The target was RraB from Bacillaceae, a protein inhibitor of ribonuclease E. Its binding site combined one face of a helix, a neighbouring patch of strands and a few loop residues.

Target sequence: MFFKKRKFPRDEDGDVLHALDKYGCDFSVEQTVEFVIDVPNEISGIQVLEVLKTEGYRCELDHDEEEEMWTVYCFNDMMLTYEGIVEIQNKLRDLVHPLDGEIDGWGVGLEE

Starting binder, a 121-residue nanobody: EVQLVESGGRLVRTGGSLRLSCAASGDIDRILTIGWFRQAPGKEREVVAEIAGGNGKTWHADFVKGRFTISRDNAKNTVYLQMNSLKPEDTAVYYCAALYESTSGFRYFHWGQGTQVTVSS

A model of the two together, with the target as the first chain:
């Protein structure tokens, strides 16, 4: 790993983007981003899925039986920009908050 | 998911030593790298040292070489930063952070809460 000059704001999303840059993520192509939405139960999860699918998002509901946790994953192919990440999280938050959904971060899918 | 909890930050005198601990829990087998970062007031967060999850290979930033050493104890799932010959310039909040890969192949970068290190003259 080598040091890179910081190009992102100093908040949680900017810190993740800066770290991805330092670990060799290719910002010149679209990457699949997985946004994480915590939901309290299956009913909320199904409602969130339906709302997000109606808005045109690809998404999946997952159940961690060991922890009894429910998660909706929302996928977006996008250029990794700070403004894009913040915009999508804000839009998702507005859609899922009334259904007890809570945004819990994001990850980037990299092909091997 | 992975959780990271730092501890060990405190006030020390110039020339002193301190060991920071980062306890990892959760999906620790999927950690690709884990390391120490620091952020002093008004400065950018910068990487201090890293250790690879698989082979344990280490890397240290030039500004800490010879003074700081990263290591791990696999039985305790803990990564350490041994800090020797401390200088006032080392005053910062020290963060443990990990790059891990989920079972579906998505890479996440997680931070701990931070632990304050203060080096007095």
């Amino acid at each position: 790993m080598f040091f890179k000059k910081r190009k992102f704001p100093r908040d949680e999303d900017g810190d993740v983007l800066h770290a991805l840059d330092k670990y060799g993520c290719d910002f010149s192509v679209e990457q699949t981003v997985e946004f994480v939405i915590d939901v309290p139960n299956e009913i909320s999860g199904i409602q969130v899925l339906e709302v997000l699918k109606t808005e045109g998002y690809r998404c999946e509901l997952d159940h961690d039986e060991e922890e009894e946790m429910w998660t909706v994953y929302c996928f977006n192919d996008m250029m990794l920009t700070y403004e894009g990440i913040v915009e999508i999280q804000n839009k998702l938050r507005d859609l899922v908050h009334p259904l007890d959904g809570e945004i819990d971060g994001w990850g980037v899918g990299l092909e091997e | 998911e992975v959780q990271l909890v730092e501890s060990g930050g405190r006030l020390v005198r110039t020339g002193g030593s301190l060991r920071l601990s980062c306890a990892a829990s959760g999906d620790i087998d999927r950690i690709l790298t884990i390391g120490w970062f620091r952020q002093a007031p008004g400065k950018e967060r910068e990487v201090v040292a890293e250790i690879a999850g698989g082979n344990g290979k280490t890397w240290h930033a030039d500004f800490v070489k010879g003074r700081f050493t990263i290591s791990r104890d696999n039985a305790k799932n803990t990564v350490y930063l041994q800090m020797n010959s401390l200088k006032p310039e080392d005053t910062a909040v020290y963060y443990c952070a990990a790059l891990y890969e989920s079972t579906s192949g998505f890479r996440y970068f997680h931070w701990g809460q931070g632990t304050q290190v203060t080096v007095s003259s």

Numbering runs sequentially along each chain and follows no antibody scheme. The helical part of the target's site ran from D15 to Y23, the strands contributed T32 to V36, F75 and W106 to G109, and the loops added F2, F3, R10 and L110. The nanobody met this surface mainly through CDR3.

All structures and outcomes here were predicted by computation, and none was measured. Each variant was made from and compared with the template, meaning the best design up to that point.

## Variant 1: R107F

Binding of the R107F variant was predicted to be stronger than that of the starting design. In CDR3, R107 had rested against target L110 and formed a backbone-to-backbone hydrogen bond with target V108. Phenylalanine kept both and also reached target Y23, suggesting that a ring suited this largely nonpolar spot better than a charged chain. Elsewhere, binder L32 gained contact with target Y23, and binder F109 with target D15. This variant became the template.

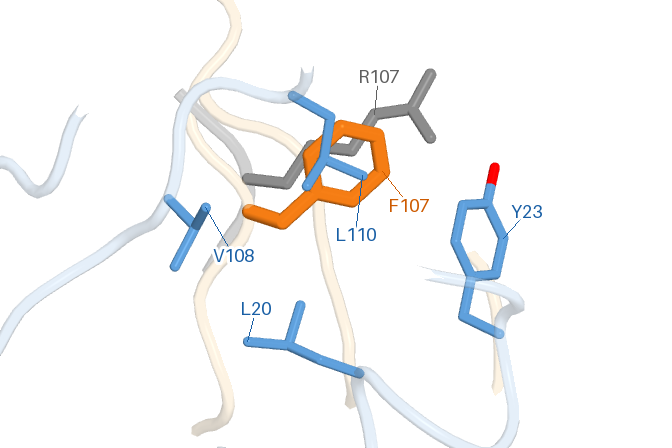
R107F beside target L20, Y23, V108 and L110, with the old side chain in gray, the new one in orange and target residues in blue. In every panel, a dashed line is a polar contact in that particular model; some don't hold up in repeat predictions, and the text doesn't count them.

## Variant 2: Y108A

The Y108A variant's affinity was estimated to be far lower than the template's. Binder Y108, in CDR3, had hydrogen-bonded to target E34 while lying against target V36, W106 and G107. With alanine, the nanobody could not be placed reliably on the target. A methyl group offers neither the ring's surface nor its hydroxyl, which probably left the loop poorly anchored on the strands.

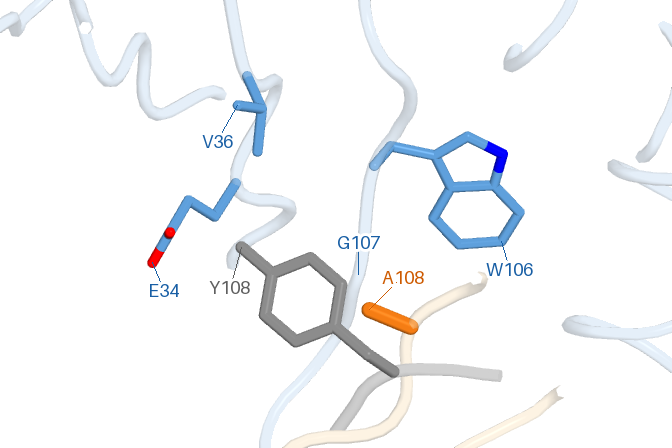
Y108A with target E34, V36, W106 and G107.

## Variant 3: F106H and Y108R

The variant carrying F106H and Y108R was expected to bind less avidly than the template. In CDR3, F106 had covered target T32, E34, F75 and G107 to G109. Histidine instead hydrogen-bonded to target E34 and touched target V36, Y73 and W106. Arginine gave up the tyrosine's partners for target D104, forming a salt bridge and a hydrogen bond to its backbone.

The nanobody shifted as well. Its E50 traded a salt bridge with target K22 for one with R10 and came near the like charge of target D15, while its L32 left target Y23. The new polar contacts apparently did not repay the lost aromatic packing, though the two replacements' shares could not be separated.

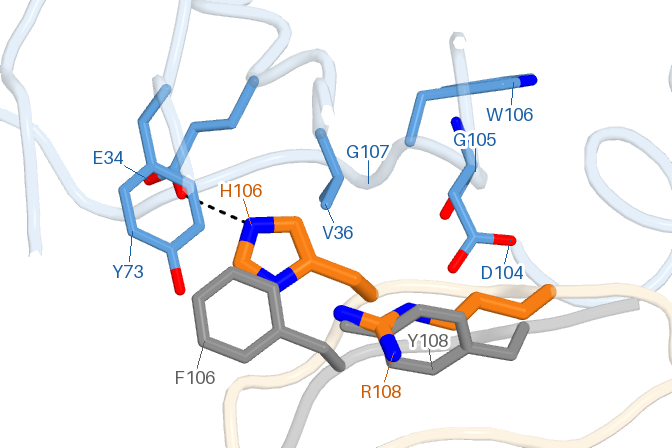
F106H and Y108R, with the old binder laid onto the new pose, near target E34, V36, Y73, D104 and W106.

## Variant 4: L99F and F107Y

After L99F and F107Y, the binder showed a computed gain in affinity over the template. In CDR3, L99 had touched only Y23 on the target helix, whereas phenylalanine spread across A19, L20 and Y23. Tyrosine at binder position 107 preserved the earlier packing and backbone bond and added a hydrogen bond to target Y23. Binder E50 also came against target F2. Fuller coverage of the helix, the new hydroxyl or both may have helped. Both replacements were carried forward.

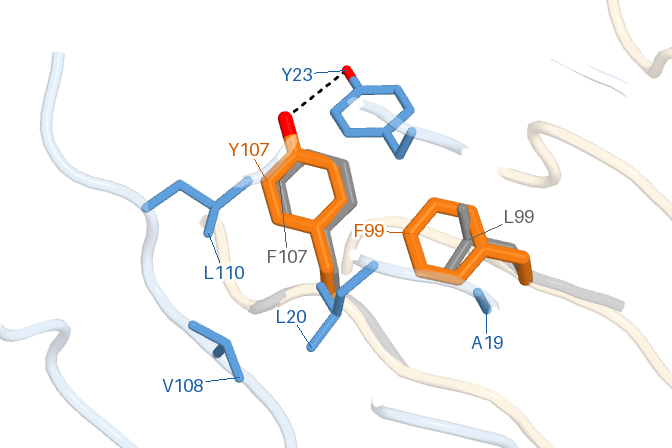
L99F and F107Y among target A19, L20, Y23, V108 and L110.

## Variant 5: Y108S

For the Y108S variant, modelled binding was much weaker than the template's. Serine only grazed target W106 and G107, losing the hydrogen bond to target E34 and the packing against V36. Binder E50 also parted from target F2. Serine has a hydroxyl, but presumably held it too close to the backbone to reach the tyrosine's partner.

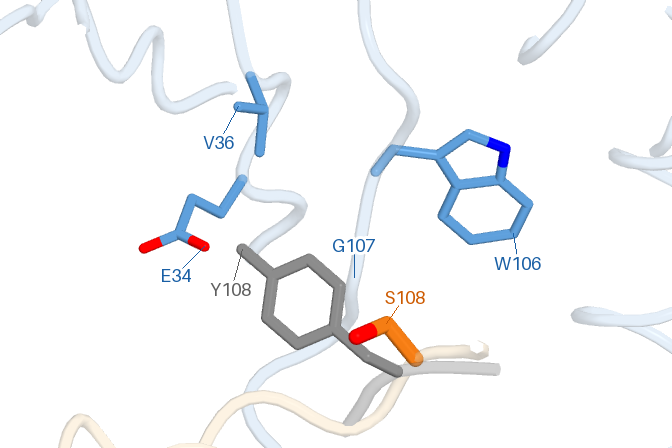
Y108S beside target E34, V36, W106 and G107.

## Variant 6: Y108N

The estimated affinity of the Y108N variant fell far below the template's. Asparagine hydrogen-bonded to the backbone of target W106 and touched target G107, and binder W59 gained contact with target F3. Target E34 and V36, however, were no longer engaged from this position. A new hydrogen bond from a short side chain seemed a poor exchange for a ring spanning the strands.

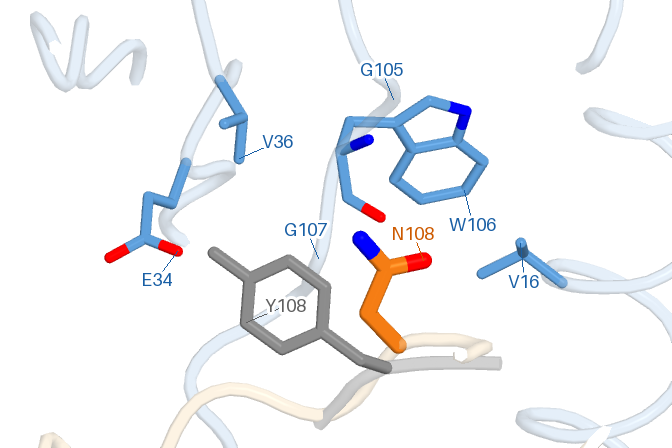
Y108N with target V16, E34, V36, G105, W106 and G107.

## Variant 7: E50I

The E50I variant was predicted to bind far less avidly than the template. In CDR2, E50 had formed a salt bridge with target K22 and leaned on target F2. No dependable arrangement of the complex emerged with isoleucine. Its branched, nonpolar side chain cannot pair with lysine, so loss of the charge was a plausible cause.

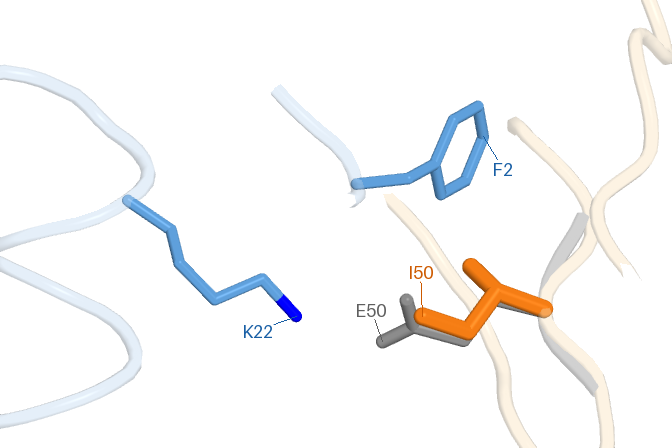
E50I, laid onto the earlier design's pose, near target F2 and K22.

## Variant 8: F109L

F109L brought a predicted gain in affinity over the template. This CDR3 phenylalanine had lain against D15, V16 and A19 of the target helix, and leucine retained only D15 and V16. The contacts alone did not explain the gain. A smaller side chain may have fitted more easily now that binder F99 also touched target A19. The replacement joined F99 and Y107 in the template.

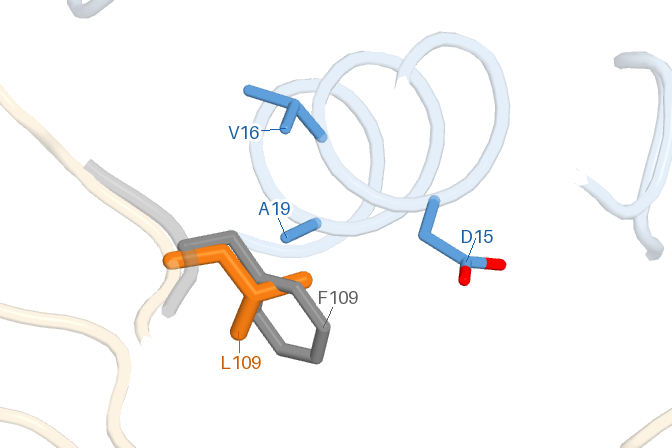
F109L against target D15, V16 and A19.

## Variant 9: N55D

Binding of the N55D variant was computed to be on par with the template's. Neither asparagine nor aspartate at this CDR2 position made a lasting contact with the target, so the added charge probably lay too far away to matter. The template kept N55.

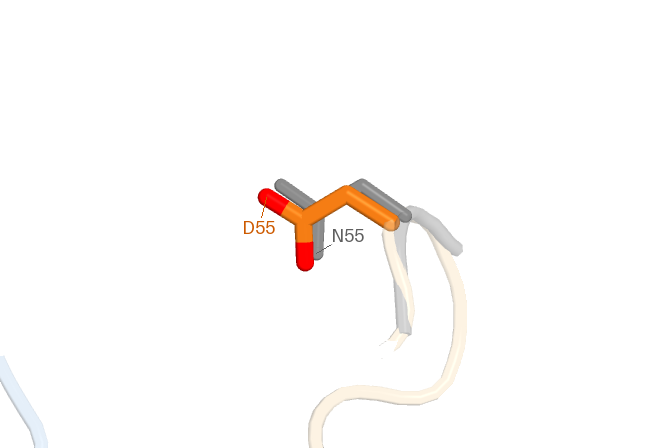
N55D, with no target residue close enough to be drawn.

## Variant 10: F106S

With F106S, affinity was estimated to be much lower than the template's. The ring's broad contact with target T32, E34, F75 and G107 to G109 gave way to a hydrogen bond with E34. Binder S104 also bonded to that glutamate. Such bonds must compete with water, and they apparently could not substitute for the surface that phenylalanine had covered.

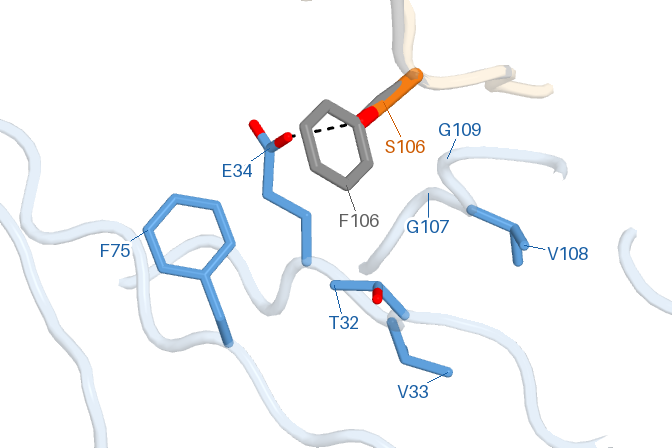
F106S with target T32, V33, E34, F75 and G107 to G109.

## Variant 11: T33M and E50F

The variant combining T33M and E50F was expected to bind far less avidly than the template. In CDR1, T33 had only brushed target F2, while methionine settled against target K22 and Y23. Phenylalanine at binder position 50 found no stable partner, forfeiting glutamate's contacts with target F2 and K22. Binder V47 and W59 gained contact with target H18 and K22, respectively, but binder Y107 lost its hydrogen bond to target Y23. The lost polar interactions may have outweighed the added packing, although neither replacement was tested alone.

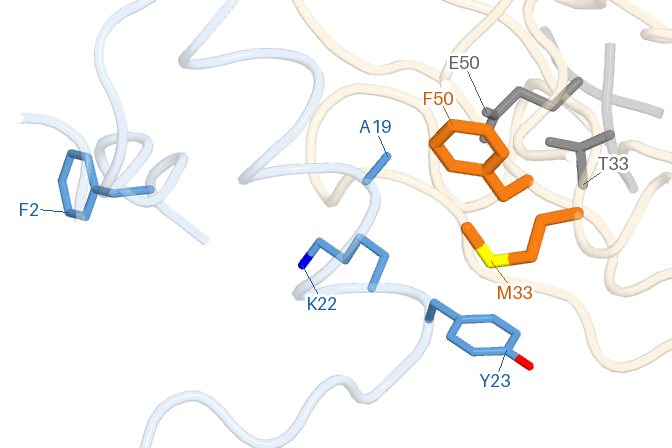
T33M and E50F near target F2, A19, K22 and Y23.

## Variant 12: Y108S with L109 present

After Y108S, the binder showed a modelled loss in affinity relative to the template, which now carried L109. Serine again made only glancing contact with target W106 and G107 and missed E34 and V36. The predicted penalty was less severe than in variant 5, a difference the contacts did not account for. Tyrosine was preferred in both settings.

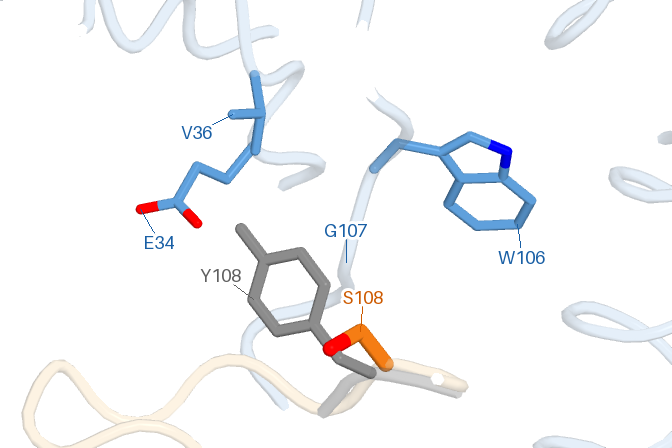
Y108S alongside target E34, V36, W106 and G107.

## Variant 13: L32Y

Predicted binding of the L32Y variant was weaker than the template's. Both leucine and tyrosine at this CDR1 position rested on target Y23, and binder W59 picked up contact with target F3, so the contacts offered no clear reason. One possibility was crowding around target Y23, which binder F99 and Y107 already touched.

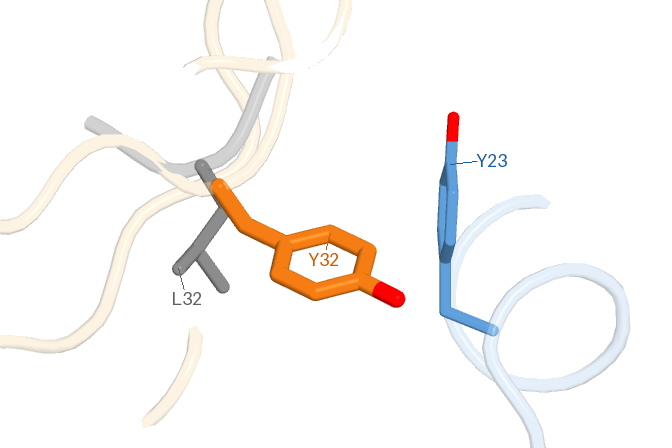
L32Y beside target Y23.

## Variant 14: Y107D

The Y107D variant's affinity was estimated to lie far below the template's. Tyrosine had packed against target Y23 and L110, hydrogen-bonded to the former and paired its backbone with target V108. Aspartate left the nanobody's placement uncertain. A short, charged side chain would cover little of this surface and be costly to shield from water, which may have unsettled the backbone pairing too.

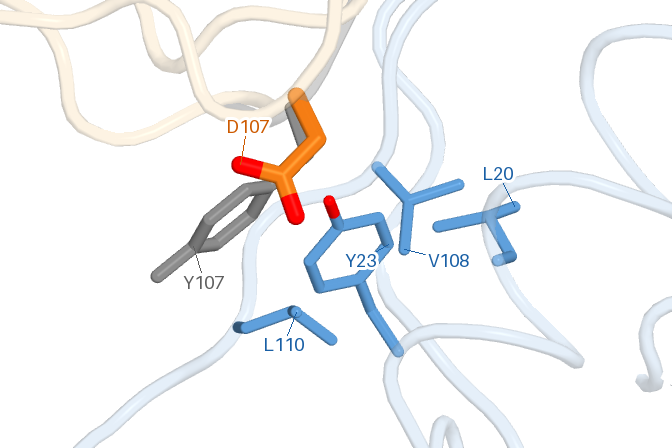
Y107D with target L20, Y23, V108 and L110.

## Variant 15: F99V and G105D

With F99V and G105D, both in CDR3, the nanobody was predicted to bind much less avidly than the template. F99 had covered target A19, L20 and Y23, and binder G105 had lightly touched target V108 and G109. The new complex was too uncertain for contacts to be read. Valine may have been too short to cover the helix, or aspartate may have strained a loop that relied on glycine's flexibility.

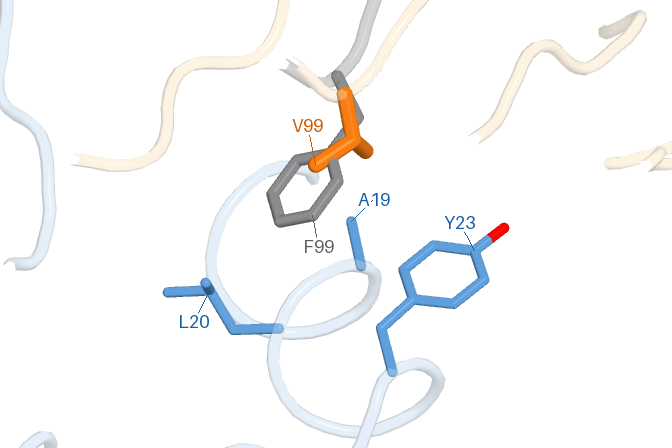
F99V near target A19, L20 and Y23.

## Variant 16: E50M

E50M led to a large computed loss in affinity relative to the template. Methionine held no consistent contact with the target, giving up both the salt bridge to K22 and the packing against F2. Because it is flexible and roughly glutamate's size, the result pointed to charge as the important property here.

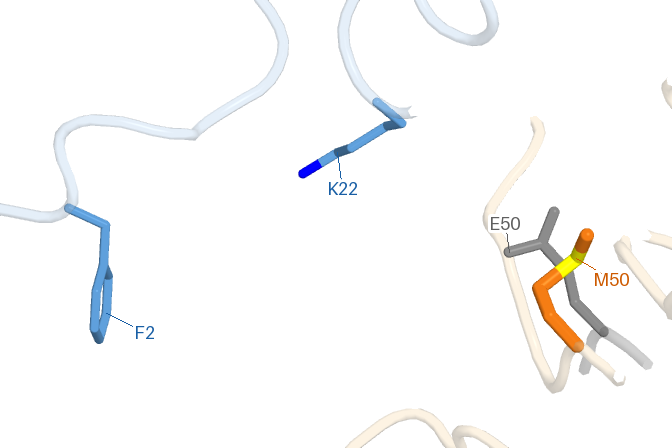
E50M beside target F2 and K22.

## Variant 17: K57F and Y107D

Binding of the variant with K57F and Y107D was modelled as far weaker than the template's. In CDR2, K57 had lain against target F2, while binder Y107 had engaged target Y23, V108 and L110. No trustworthy binding geometry was obtained. Y107D alone had given the same kind of result, so little could be inferred about K57F.

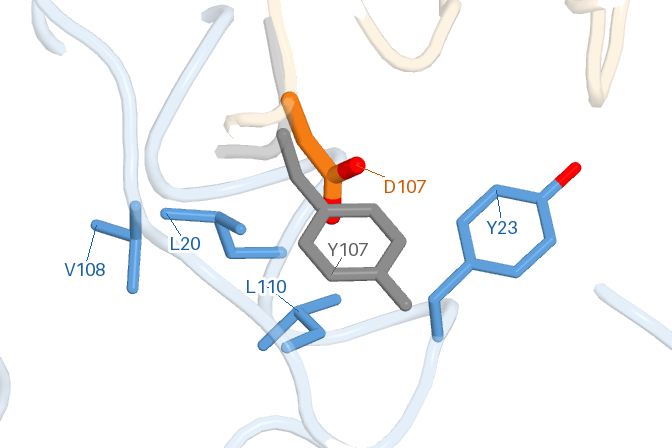
Y107D among target L20, Y23, V108 and L110.

## Variant 18: E50W

The estimated affinity of the E50W variant was far lower than the template's. Glutamate's contacts with target F2 and K22 had no readable counterpart, because the nanobody lacked a well-defined position. Tryptophan's bulk may have interfered, but the feature it shared with every other replacement tried here was the absence of a negative charge.

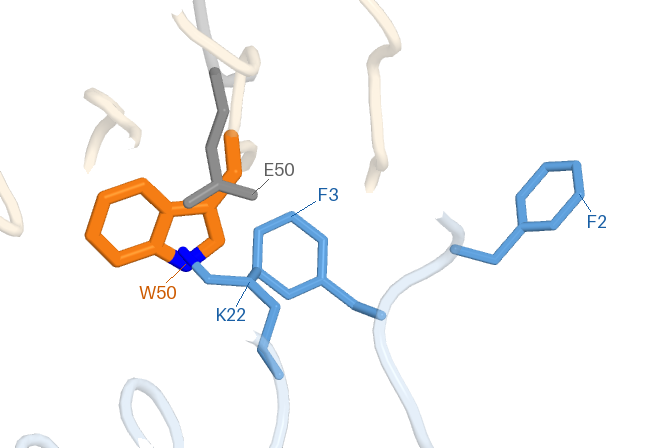
E50W with target F2, F3 and K22.

## The resulting design and what the target favored

The best design was variant 8, which differed from the start by L99F, R107Y and F109L and was predicted to bind far more strongly, with a confidently modelled interface.

Final sequence: EVQLVESGGRLVRTGGSLRLSCAASGDIDRILTIGWFRQAPGKEREVVAEIAGGNGKTWHADFVKGRFTISRDNAKNTVYLQMNSLKPEDTAVYYCAAFYESTSGFYYLHWGQGTQVTVSS

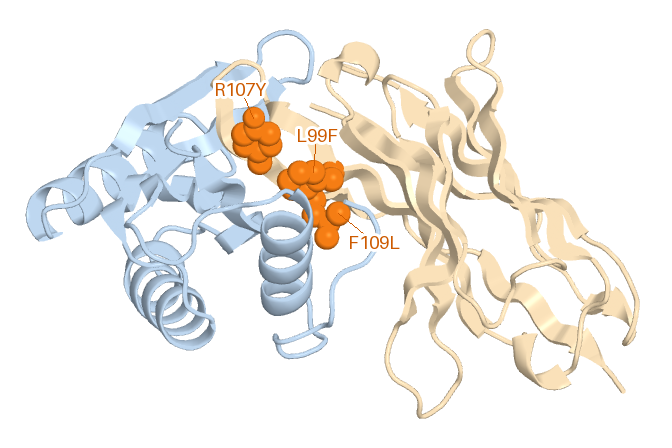
The whole final complex, with the target in pale blue, the binder in pale orange and the side chains from L99F, R107Y and F109L as orange spheres.

The predictions favored an aromatic run at binder positions 106 to 108 as the core of the interface. Phenylalanine at 106 covered the target strands, and tyrosine at 108 combined packing with the reach to hydrogen-bond to target E34. Between them, position 107 paired its backbone with target V108 and did best with a ring against target Y23 and L110. Along the target helix, the preferred binder residues were F99, L109 and L32, although the benefit of F99 was never separated from that of the Y107 hydroxyl.

Outside CDR3, the predictions favored glutamate at binder position 50, opposite target K22. Framework salt bridges from E44 to target R10 and from R45 to target D15 were also present, but went untested. Binder position 55 tolerated aspartate without benefit.

The choices they disfavored were small or short polar side chains at binder positions 106 to 108, hydrophobic residues at 50, and the larger rings tried at 32 and 109. Extra hydrogen bonds or salt bridges did not rescue predicted affinity when they came at the expense of aromatic packing on the target strands.